# Antibody Fv variants against a Pseudomonas DUF3077 protein

The surface this antibody Fv covers on its target, a DUF3077 domain-containing protein from Pseudomonas, spans two helical stretches and the C-terminal tail. It mixes charged side chains with small nonpolar patches. Every structure and outcome described here is a prediction, and none rests on a binding measurement.

Target sequence: MDKLVPAPPAPERQFFTTTPDLSFEDALAHASSVLRCAAVAAQTAGDQLDGPSRTLVLSVMHLVDMASVMVDRSLECVLPR

Starting Fv: VH: QVQLQESGPGLVKPSETLSLTCTVSGFSISNRKWHWVRQAPGKGLEWLGVINGKGGTNYNTPFTSRLTISVDTSKNQFSLKLSSVTAADTAVYYCARSVVGYFDHWGQGTLVTVSS VL: EIVLTQSPDFQSVTPKEKVTITCRASQSVFLNLHWYQQKPDQSPKLLIKHAFESVSGIPSRFSGSGSGTDFTLTINSLEAEDAATYYCQQRRSGKYTFGQGTKLEIK

The two are predicted to dock like this:
């Protein structure tokens, strides 16, 4: 089996990047932003549902909100750079 | 209810040190982060720096050589010293509190004029 | 350093109309973009936090949108008391910056 023919990467594209100098504080702030987006997405999806499915999706939204509170609290404890 | 109040001399001579104090009431300065922001007459807002309750600081790059922010938790106060001032440092100086990156409370501001 | 560029610098508008103010960041700030109103001789007042989140006590005619580098503050059905200067502000890498401001004047 010849495994020496590599698939060319997409060298002119970045597949996924973070900013090069992302600090611990910036990572937490980014995570906080991601959680806010997730909560909005869950609320929007839940608002289009009814019955048990609506309850389940809105429960996910509340779990995301709880995680967001913990991330924000951690962010407040981080010293400035 | 959280309140911030700036105090200090309104007139400072060129080349001297501008010194201001922010007194915080209704909330412990040991929590959250505390900032100085200034606004030259007719100009926009300029962030100067931040301090937390443990004395950790970060300064806006142009000010790193001239600016010192300090905190006194026993008095629930934080302060600004800006050395070697010129007329360009004439501004209204605000103290402010931040919560997760935004400023939710501001002092009323104090005008500091740098003049001979 | 992250630079925030607001547009327009100045706008004269009629009451009851919709106004949009833009803020462009030189690098992504994710959702860490906040809007303030400042009236003459007053301290800034927080209007919108985290790009789109409402603030208690702020009229519902104020709304925000955007993420990453491009953000918009919208004022629906402008009121005479909305004559003020508006600032966007970001925090990233331990540093805080403001846009240059947008002055709204009511005809």
């Amino acid at each position: 089996m010849d495994k020496l023919v590599p698939a060319p990467p997409a060298p002119e594209r970045q597949f996924f990047t973070t900013t090069p100098d992302l600090s611990f504080e910036d990572a937490l702030a980014h995570a906080s932003s991601v959680l806010r987006c997730a909560a909005v997405a869950a609320q929007t999806a839940g608002d289009q549902l009814d019955g048990p499915s609506r309850t389940l999706v809105l429960s996910v939204m509340h779990l995301v909100d709880m995680a967001s509170v913990m991330v924000d609290r951690s962010l407040e404890c981080v010293l400035p750079r | 209810q959280v309140q911030l109040q700036e105090s200090g001399p309104g007139l400072v001579k060129p080349s001297e040190t501008l010194s201001l104090t922010c007194t915080v009431s209704g909330f412990s300065i040991s929590n959250r982060k505390w900032h100085w922001v200034r606004q030259a007459p007719g100009k926009g807002l300029e962030w100067l720096g931040v301090i937390n309750g443990k004395g950790g600081t970060n300064y806006n790059t142009p000010f790193t050589s001239r600016l010192t922010i300090s905190v006194d938790t026993s008095k629930n106060q934080f302060s600004l010293k800006l050395s070697s001032v010129t007329a360009a440092d004439t501004a209204v100086y605000y103290c402010a509190r931040s919560v997760v990156g935004y400023f939710d409370h501001w002092g009323q501001g104090t005008l500091v004029t740098v003049s001979s | 350093e992250i630079v925030l560029t607001q547009s327009p610098d100045f706008q004269s508008v009629t009451p009851k109309e919709k106004v949009t103010i833009t803020c462009r960041a030189s690098q992504s700030v994710f959702l860490n973009l906040h809007w303030y109103q400042q009236k003459p001789d007053q301290s800034p007042k927080l209007l919108i936090k985290h790009a789109f989140e409402s603030v208690s006590g702020i009229p519902s005619r104020f709304s925000g949108s955007g993420s990453g580098t491009d953000f918009t503050l919208t004022i629906n059905s402008l009121e005479a008391e909305d004559a003020a200067t508006y600032y966007c502000q970001q925090r990233r890498s331990g540093k805080y910056t403001f846009g240059q401001g947008t002055k709204l004047e009511i005809k």

Binder residues carry the prefix HC (heavy chain) or LC (light chain), and unprefixed residues belong to the target. Numbering runs sequentially along each chain. Each variant is made from, and compared with, the best design so far, called the parent.

## 1. LC F30G

With LC F30G, the variant ranks about level with the parent. The CDR-L1 phenylalanine lies against target H30, whereas glycine only grazes S33. Elsewhere, LC H50 gains a hydrogen bond to R36. The ring's contact appears dispensable, but the starting design remains the parent.

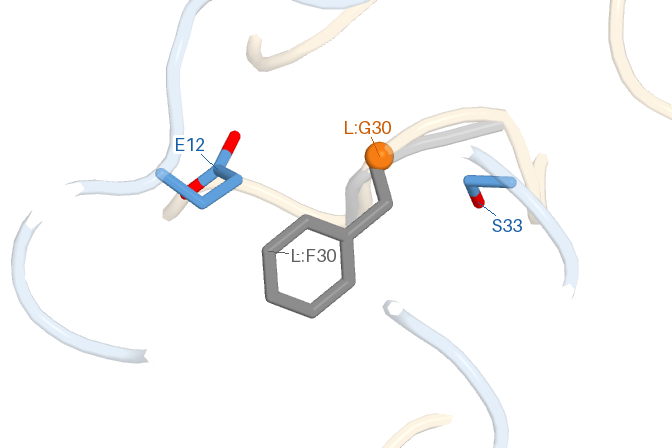
LC F30G near target E12 and S33, with the old binder laid onto the new pose, the old side chain in gray, the new residue in orange and the target in blue. In every panel, a dashed line is a polar contact in that particular model; a bond that most other predictions lack is treated as absent in the text.

## 2. HC T57L

HC T57L leaves the ranking essentially unchanged. In CDR-H2, threonine skims target P80 and R81, and leucine is just as loosely placed beside L79 and R81. Extra nonpolar bulk probably offers little where it is not buried, and the replacement is not kept.

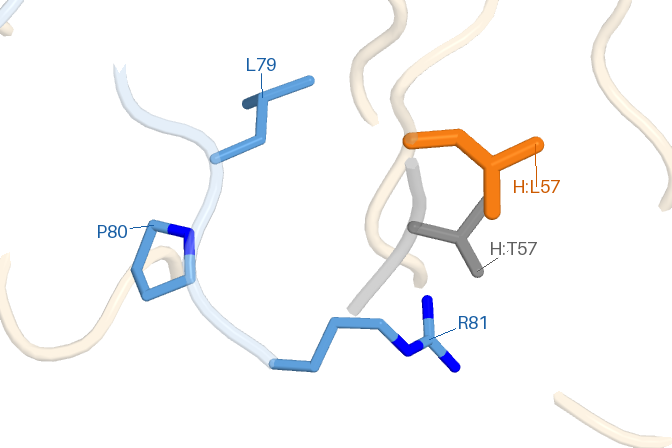
HC T57L beside target L79, P80 and R81.

## 3. HC N58D and LC R91L

Together, HC N58D and LC R91L rank lower and are dropped. In the parent, HC N58 in CDR-H2 rests on target P80, while LC R91 in CDR-L3 forms a salt bridge with E25 and leans on L75. Both replacements make the binder more negative, which may suit this acidic region poorly. The variant has no reliable pose, however, so the cause stays open.

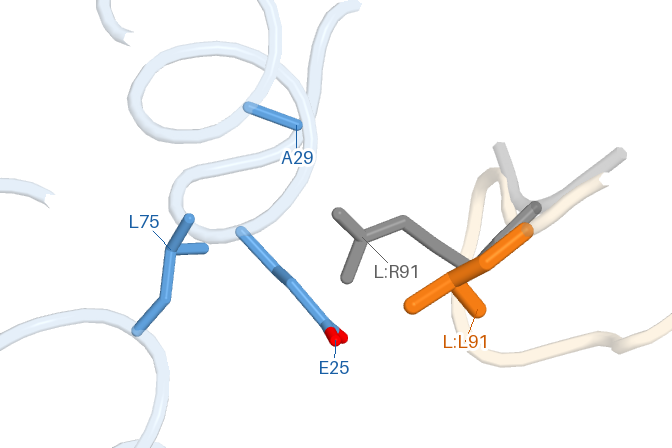
LC R91L with target E25, A29 and L75.

## 4. LC N32M and LC R92T

The variant carrying LC N32M and LC R92T ranks far lower, so the parent stays. LC N32 in CDR-L1 only brushes target A29 and S33, as LC R92 in CDR-L3 does L22 and D26. The new side chains cannot be placed with confidence, and such faint original contacts do not explain so large a drop.

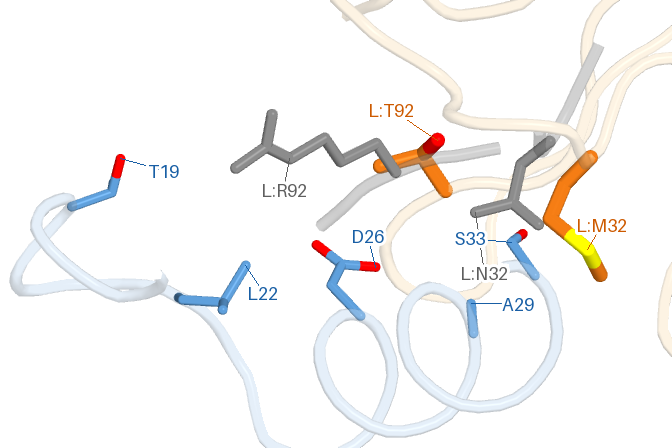
LC N32M and LC R92T with target T19, L22, D26, A29 and S33.

## 5. HC N52W and LC H50Y

Combining HC N52W with LC H50Y makes little difference to the rank. Tryptophan widens the CDR-H2 contact from target L79 alone to C77, L79 and P80. In CDR-L2, tyrosine lies against R36 much as histidine does. Covering more of the tail brings no evident gain in this pairing, and neither replacement is retained.

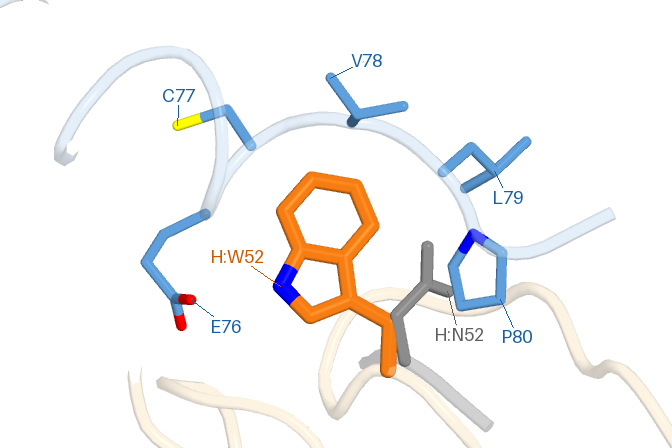
HC N52W alongside target residues E76 through P80.

## 6. HC N52M and LC R91F

HC N52M plus LC R91F ranks on a par with the parent, which is kept. Methionine reaches target C77 and V78 as well as L79. Phenylalanine sits against E25 but lacks the arginine's salt bridge and L75 contact, and HC V100 loses its packing against E76. Gains and losses may cancel, or these contacts may simply matter little.

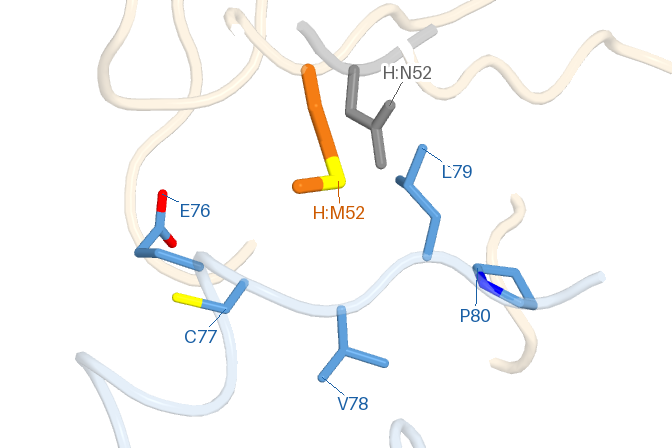
HC N52M alongside target residues E76 through P80.

## 7. HC V100N and LC H50I

With HC V100N and LC H50I, the design ranks lower and is set aside. The CDR-H3 valine nestles against target D72, L75 and E76, with a backbone hydrogen bond to E76, and LC H50 lies against R36. No dependable pose emerges for the variant. A short polar amide may replace valine poorly, or branched isoleucine may fit R36 less well than a flat ring, but the effects cannot be separated.

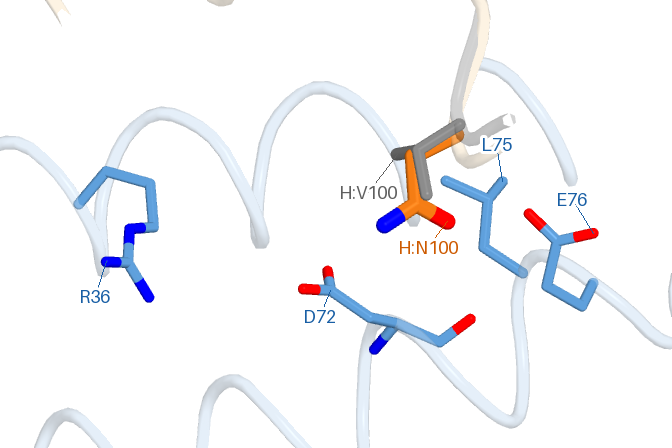
HC V100N with target R36, D72, L75 and E76.

## 8. HC K33I and LC F30N

HC K33I paired with LC F30N ranks lower and is not kept. The CDR-H1 lysine forms a salt bridge with target E25 and a hydrogen bond to the V78 backbone, neither of which an isoleucine side chain can make. The variant's pose is uncertain. Because variant 1 gives up the contact between LC F30 and target H30 without penalty, losing the lysine is the likelier cause.

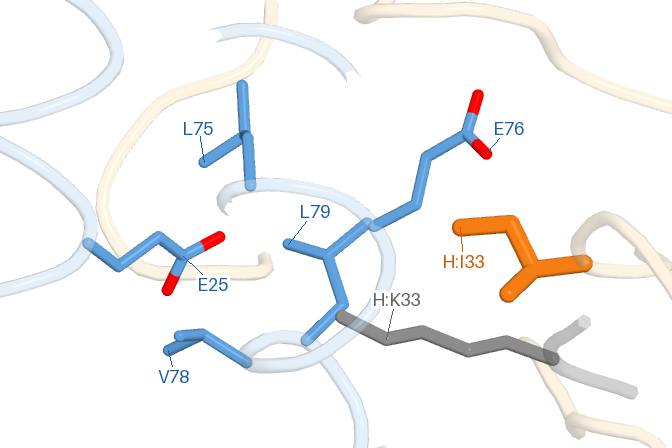
HC K33I with target E25, L75, E76, V78 and L79.

## 9. HC R32Q and HC K33V

The replacements HC R32Q and HC K33V rank lower than the parent and are discarded. They remove neighboring positive charges from CDR-H1, where HC R32 pairs with target E76 and HC K33 with E25. Poorer charge complementarity is a plausible reason, although the new contacts cannot be modelled reliably.

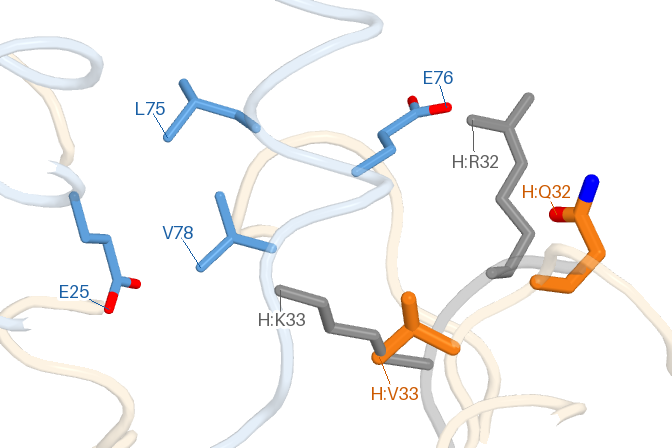
HC R32Q and HC K33V with target E25, L75, E76 and V78.

## 10. HC G56A and HC N58S

The rank holds roughly steady with HC G56A and HC N58S. Alanine's methyl group turns a glancing CDR-H2 contact into packing against target L79, while the shorter serine largely withdraws from P80. LC H50 also picks up a hydrogen bond to R36. The tail seems to tolerate such small trades, and the parent is unchanged.

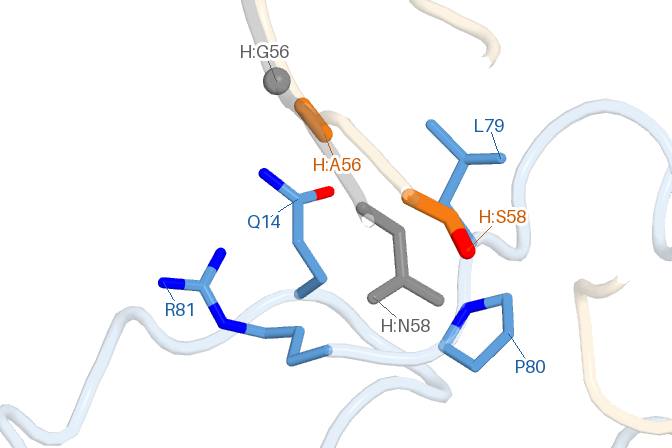
HC G56A and HC N58S with target Q14, L79, P80 and R81.

## 11. HC K33Y and LC E53D

A variant with HC K33Y and LC E53D ranks far lower and is dropped. Both positions form salt bridges in the parent, HC K33 with target E25 and LC E53, in CDR-L2, with R36. Tyrosine is bulky and uncharged, while aspartate keeps its charge but has less reach. Both pairings may suffer, though there is no trustworthy pose to show it.

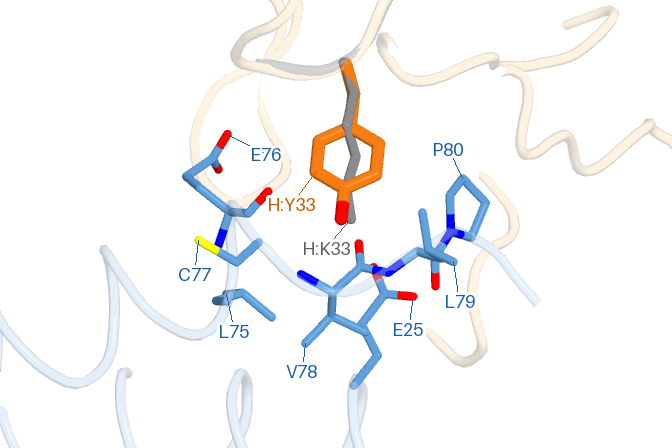
HC K33Y, with the variant laid onto the parent's pose, near target E25 and L75 through P80.

## 12. HC V99D and LC L31T

A variant with HC V99D and LC L31T ranks higher and becomes the parent. In CDR-L1, leucine rests against target S33 and C37. Threonine keeps the S33 packing and hydrogen-bonds to that serine through both side chain and backbone, while LC H50 gains a hydrogen bond to R36.

In CDR-H3, a valine that hardly reaches E76 gives way to an aspartate, bringing like charges close together. The threonine therefore looks the more likely source of the gain, but neither replacement is tested alone.

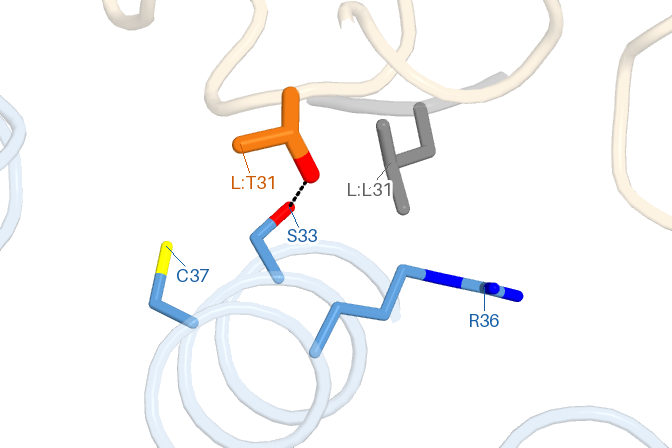
LC L31T with target S33, R36 and C37.

## 13. HC V100G

On its own, HC V100G ranks lower, so valine stays. Glycine preserves the backbone hydrogen bond to target E76 but loses the packing against D72 and E76. New packing between HC K33 and E76 does not make up the difference. This suggests that the side chain matters here, although glycine may also loosen CDR-H3.

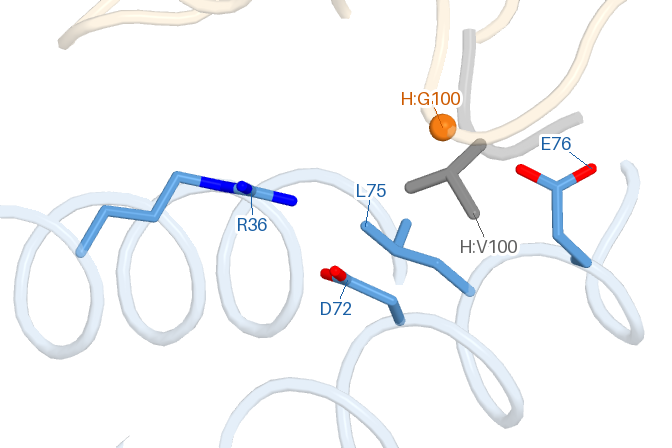
HC V100G with target R36, D72, L75 and E76.

## 14. HC G101L

The single replacement HC G101L ranks higher and is carried forward. Glycine scarcely meets target E76, whereas leucine extends from CDR-H3 onto L75, probably filling a nonpolar gap.

The surroundings adjust too. HC V100 gains packing against L75 as LC R91 loses it, and HC K33 and LC N32 form hydrogen bonds to the backbones of E76 and A29, respectively. The leucine may thus help seat both chains.

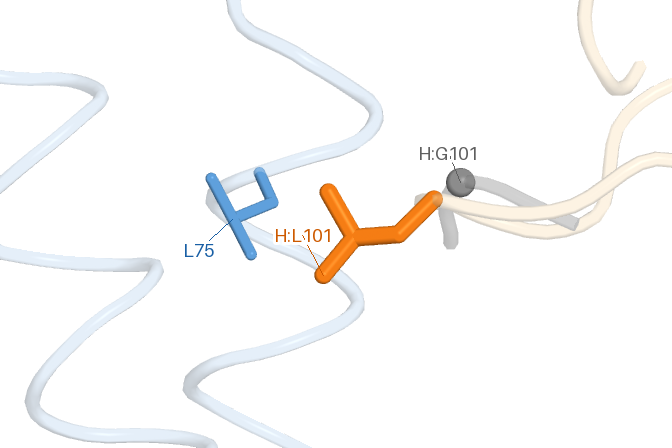
HC G101L beside target L75.

## 15. HC K33H and HC S98N

Introducing HC K33H and HC S98N gives a lower rank, and the parent stands. Lysine hydrogen-bonds to the backbones of target E76 and V78. Histidine keeps only the E76 bond, while lying against E76 and P80. At HC position 98, a faint E76 contact gives way to no consistent contact.

HC V100 also loses its backbone bond to E76. The lost hydrogen bonds may outweigh the gains, which include an HC R32 salt bridge with E76 and HC N52 packing against P80.

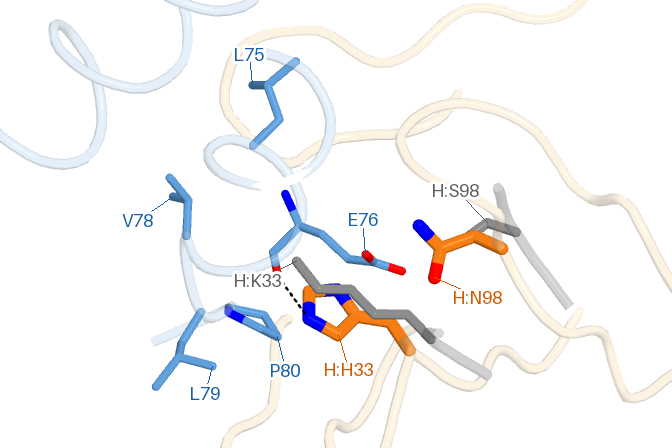
HC K33H and HC S98N with target L75, E76, V78, L79 and P80.

## 16. LC R91P

LC R91P ranks about the same as the parent and is not adopted. Proline has no lasting target contact, so the arginine's salt bridge with E25 disappears. So do the hydrogen bonds from LC G94 to E25 and HC K33 to E76, and the packing of HC V100 against L75. The contacts do not explain why these losses cost so little.

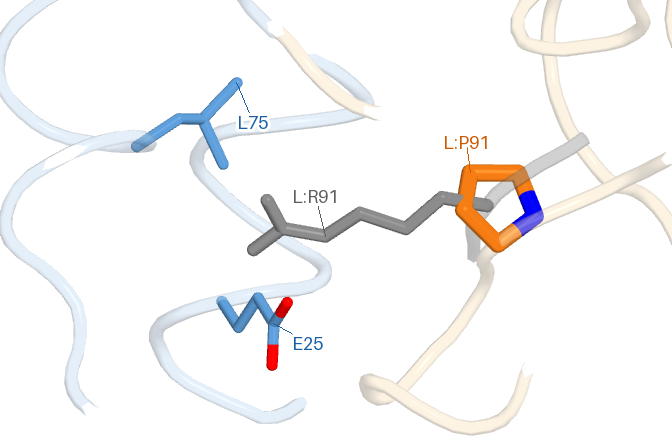
LC R91P with target E25 and L75.

## 17. HC D99S and HC V100Q

With HC D99S and HC V100Q, the variant ranks higher, and both are kept. Serine, like aspartate, only grazes target E76, but it carries no negative charge. Glutamine gives up valine's L75 contact, retains the D72 packing and backbone bond to E76, and is long enough to hydrogen-bond to R36.

Nearby, HC K33 regains its E25 salt bridge and shifts a hydrogen bond from the E76 backbone to that of L75, while HC R32 settles against E76. HC N58 loses its P80 packing, and LC R92 a salt bridge with D26. Reduced repulsion and the new R36 bond may both contribute.

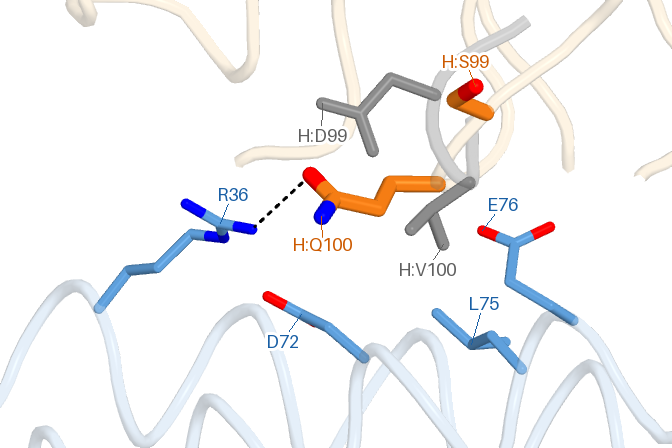
HC D99S and HC V100Q with target R36, D72, L75 and E76.

## The resulting design

Variant 17 is the best overall and ranks far higher than the start, with a confidently predicted interface. Relative to the start, it carries HC V99S, HC V100Q, HC G101L and LC L31T.

Final Fv: VH: QVQLQESGPGLVKPSETLSLTCTVSGFSISNRKWHWVRQAPGKGLEWLGVINGKGGTNYNTPFTSRLTISVDTSKNQFSLKLSSVTAADTAVYYCARSSQLYFDHWGQGTLVTVSS VL: EIVLTQSPDFQSVTPKEKVTITCRASQSVFTNLHWYQQKPDQSPKLLIKHAFESVSGIPSRFSGSGSGTDFTLTINSLEAEDAATYYCQQRRSGKYTFGQGTKLEIK

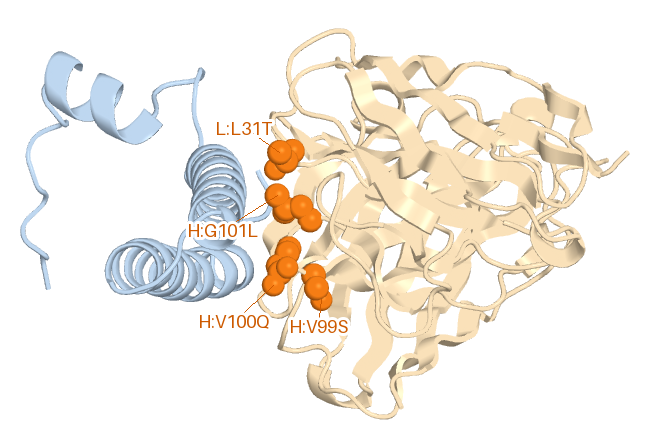
The whole final complex, with the target in pale blue, the binder in pale orange and side chains that differ from the start as orange spheres.

## What this target wants from a binder

The predictions favor a CDR-H3 that fills the space against target D72 and L75. The clearest evidence supports nonpolar leucine at HC 101 and a side chain able to pack at HC 100, where glutamine also reaches R36. Small hydroxyl residues appear to suit LC 31, opposite S33, and HC 99, near E76, although these, like the glutamine, come from paired replacements.

They also favor keeping lysine at HC 33, where it reaches both E25 and the backbone around V78. Every variant replacing it ranks lower, though always alongside a second change. The best design also retains a flat ring at LC 50 and glutamate at LC 53 against R36.

Glycine at HC 100, stripping the positive charges from CDR-H1, and the pairs LC N32M with LC R92T, HC N58D with LC R91L, and HC V100N with LC H50I are best avoided. Extra bulk against the target's tail shows no predicted benefit, and either the LC F30 ring or the LC R91 salt bridge can go with little change in rank.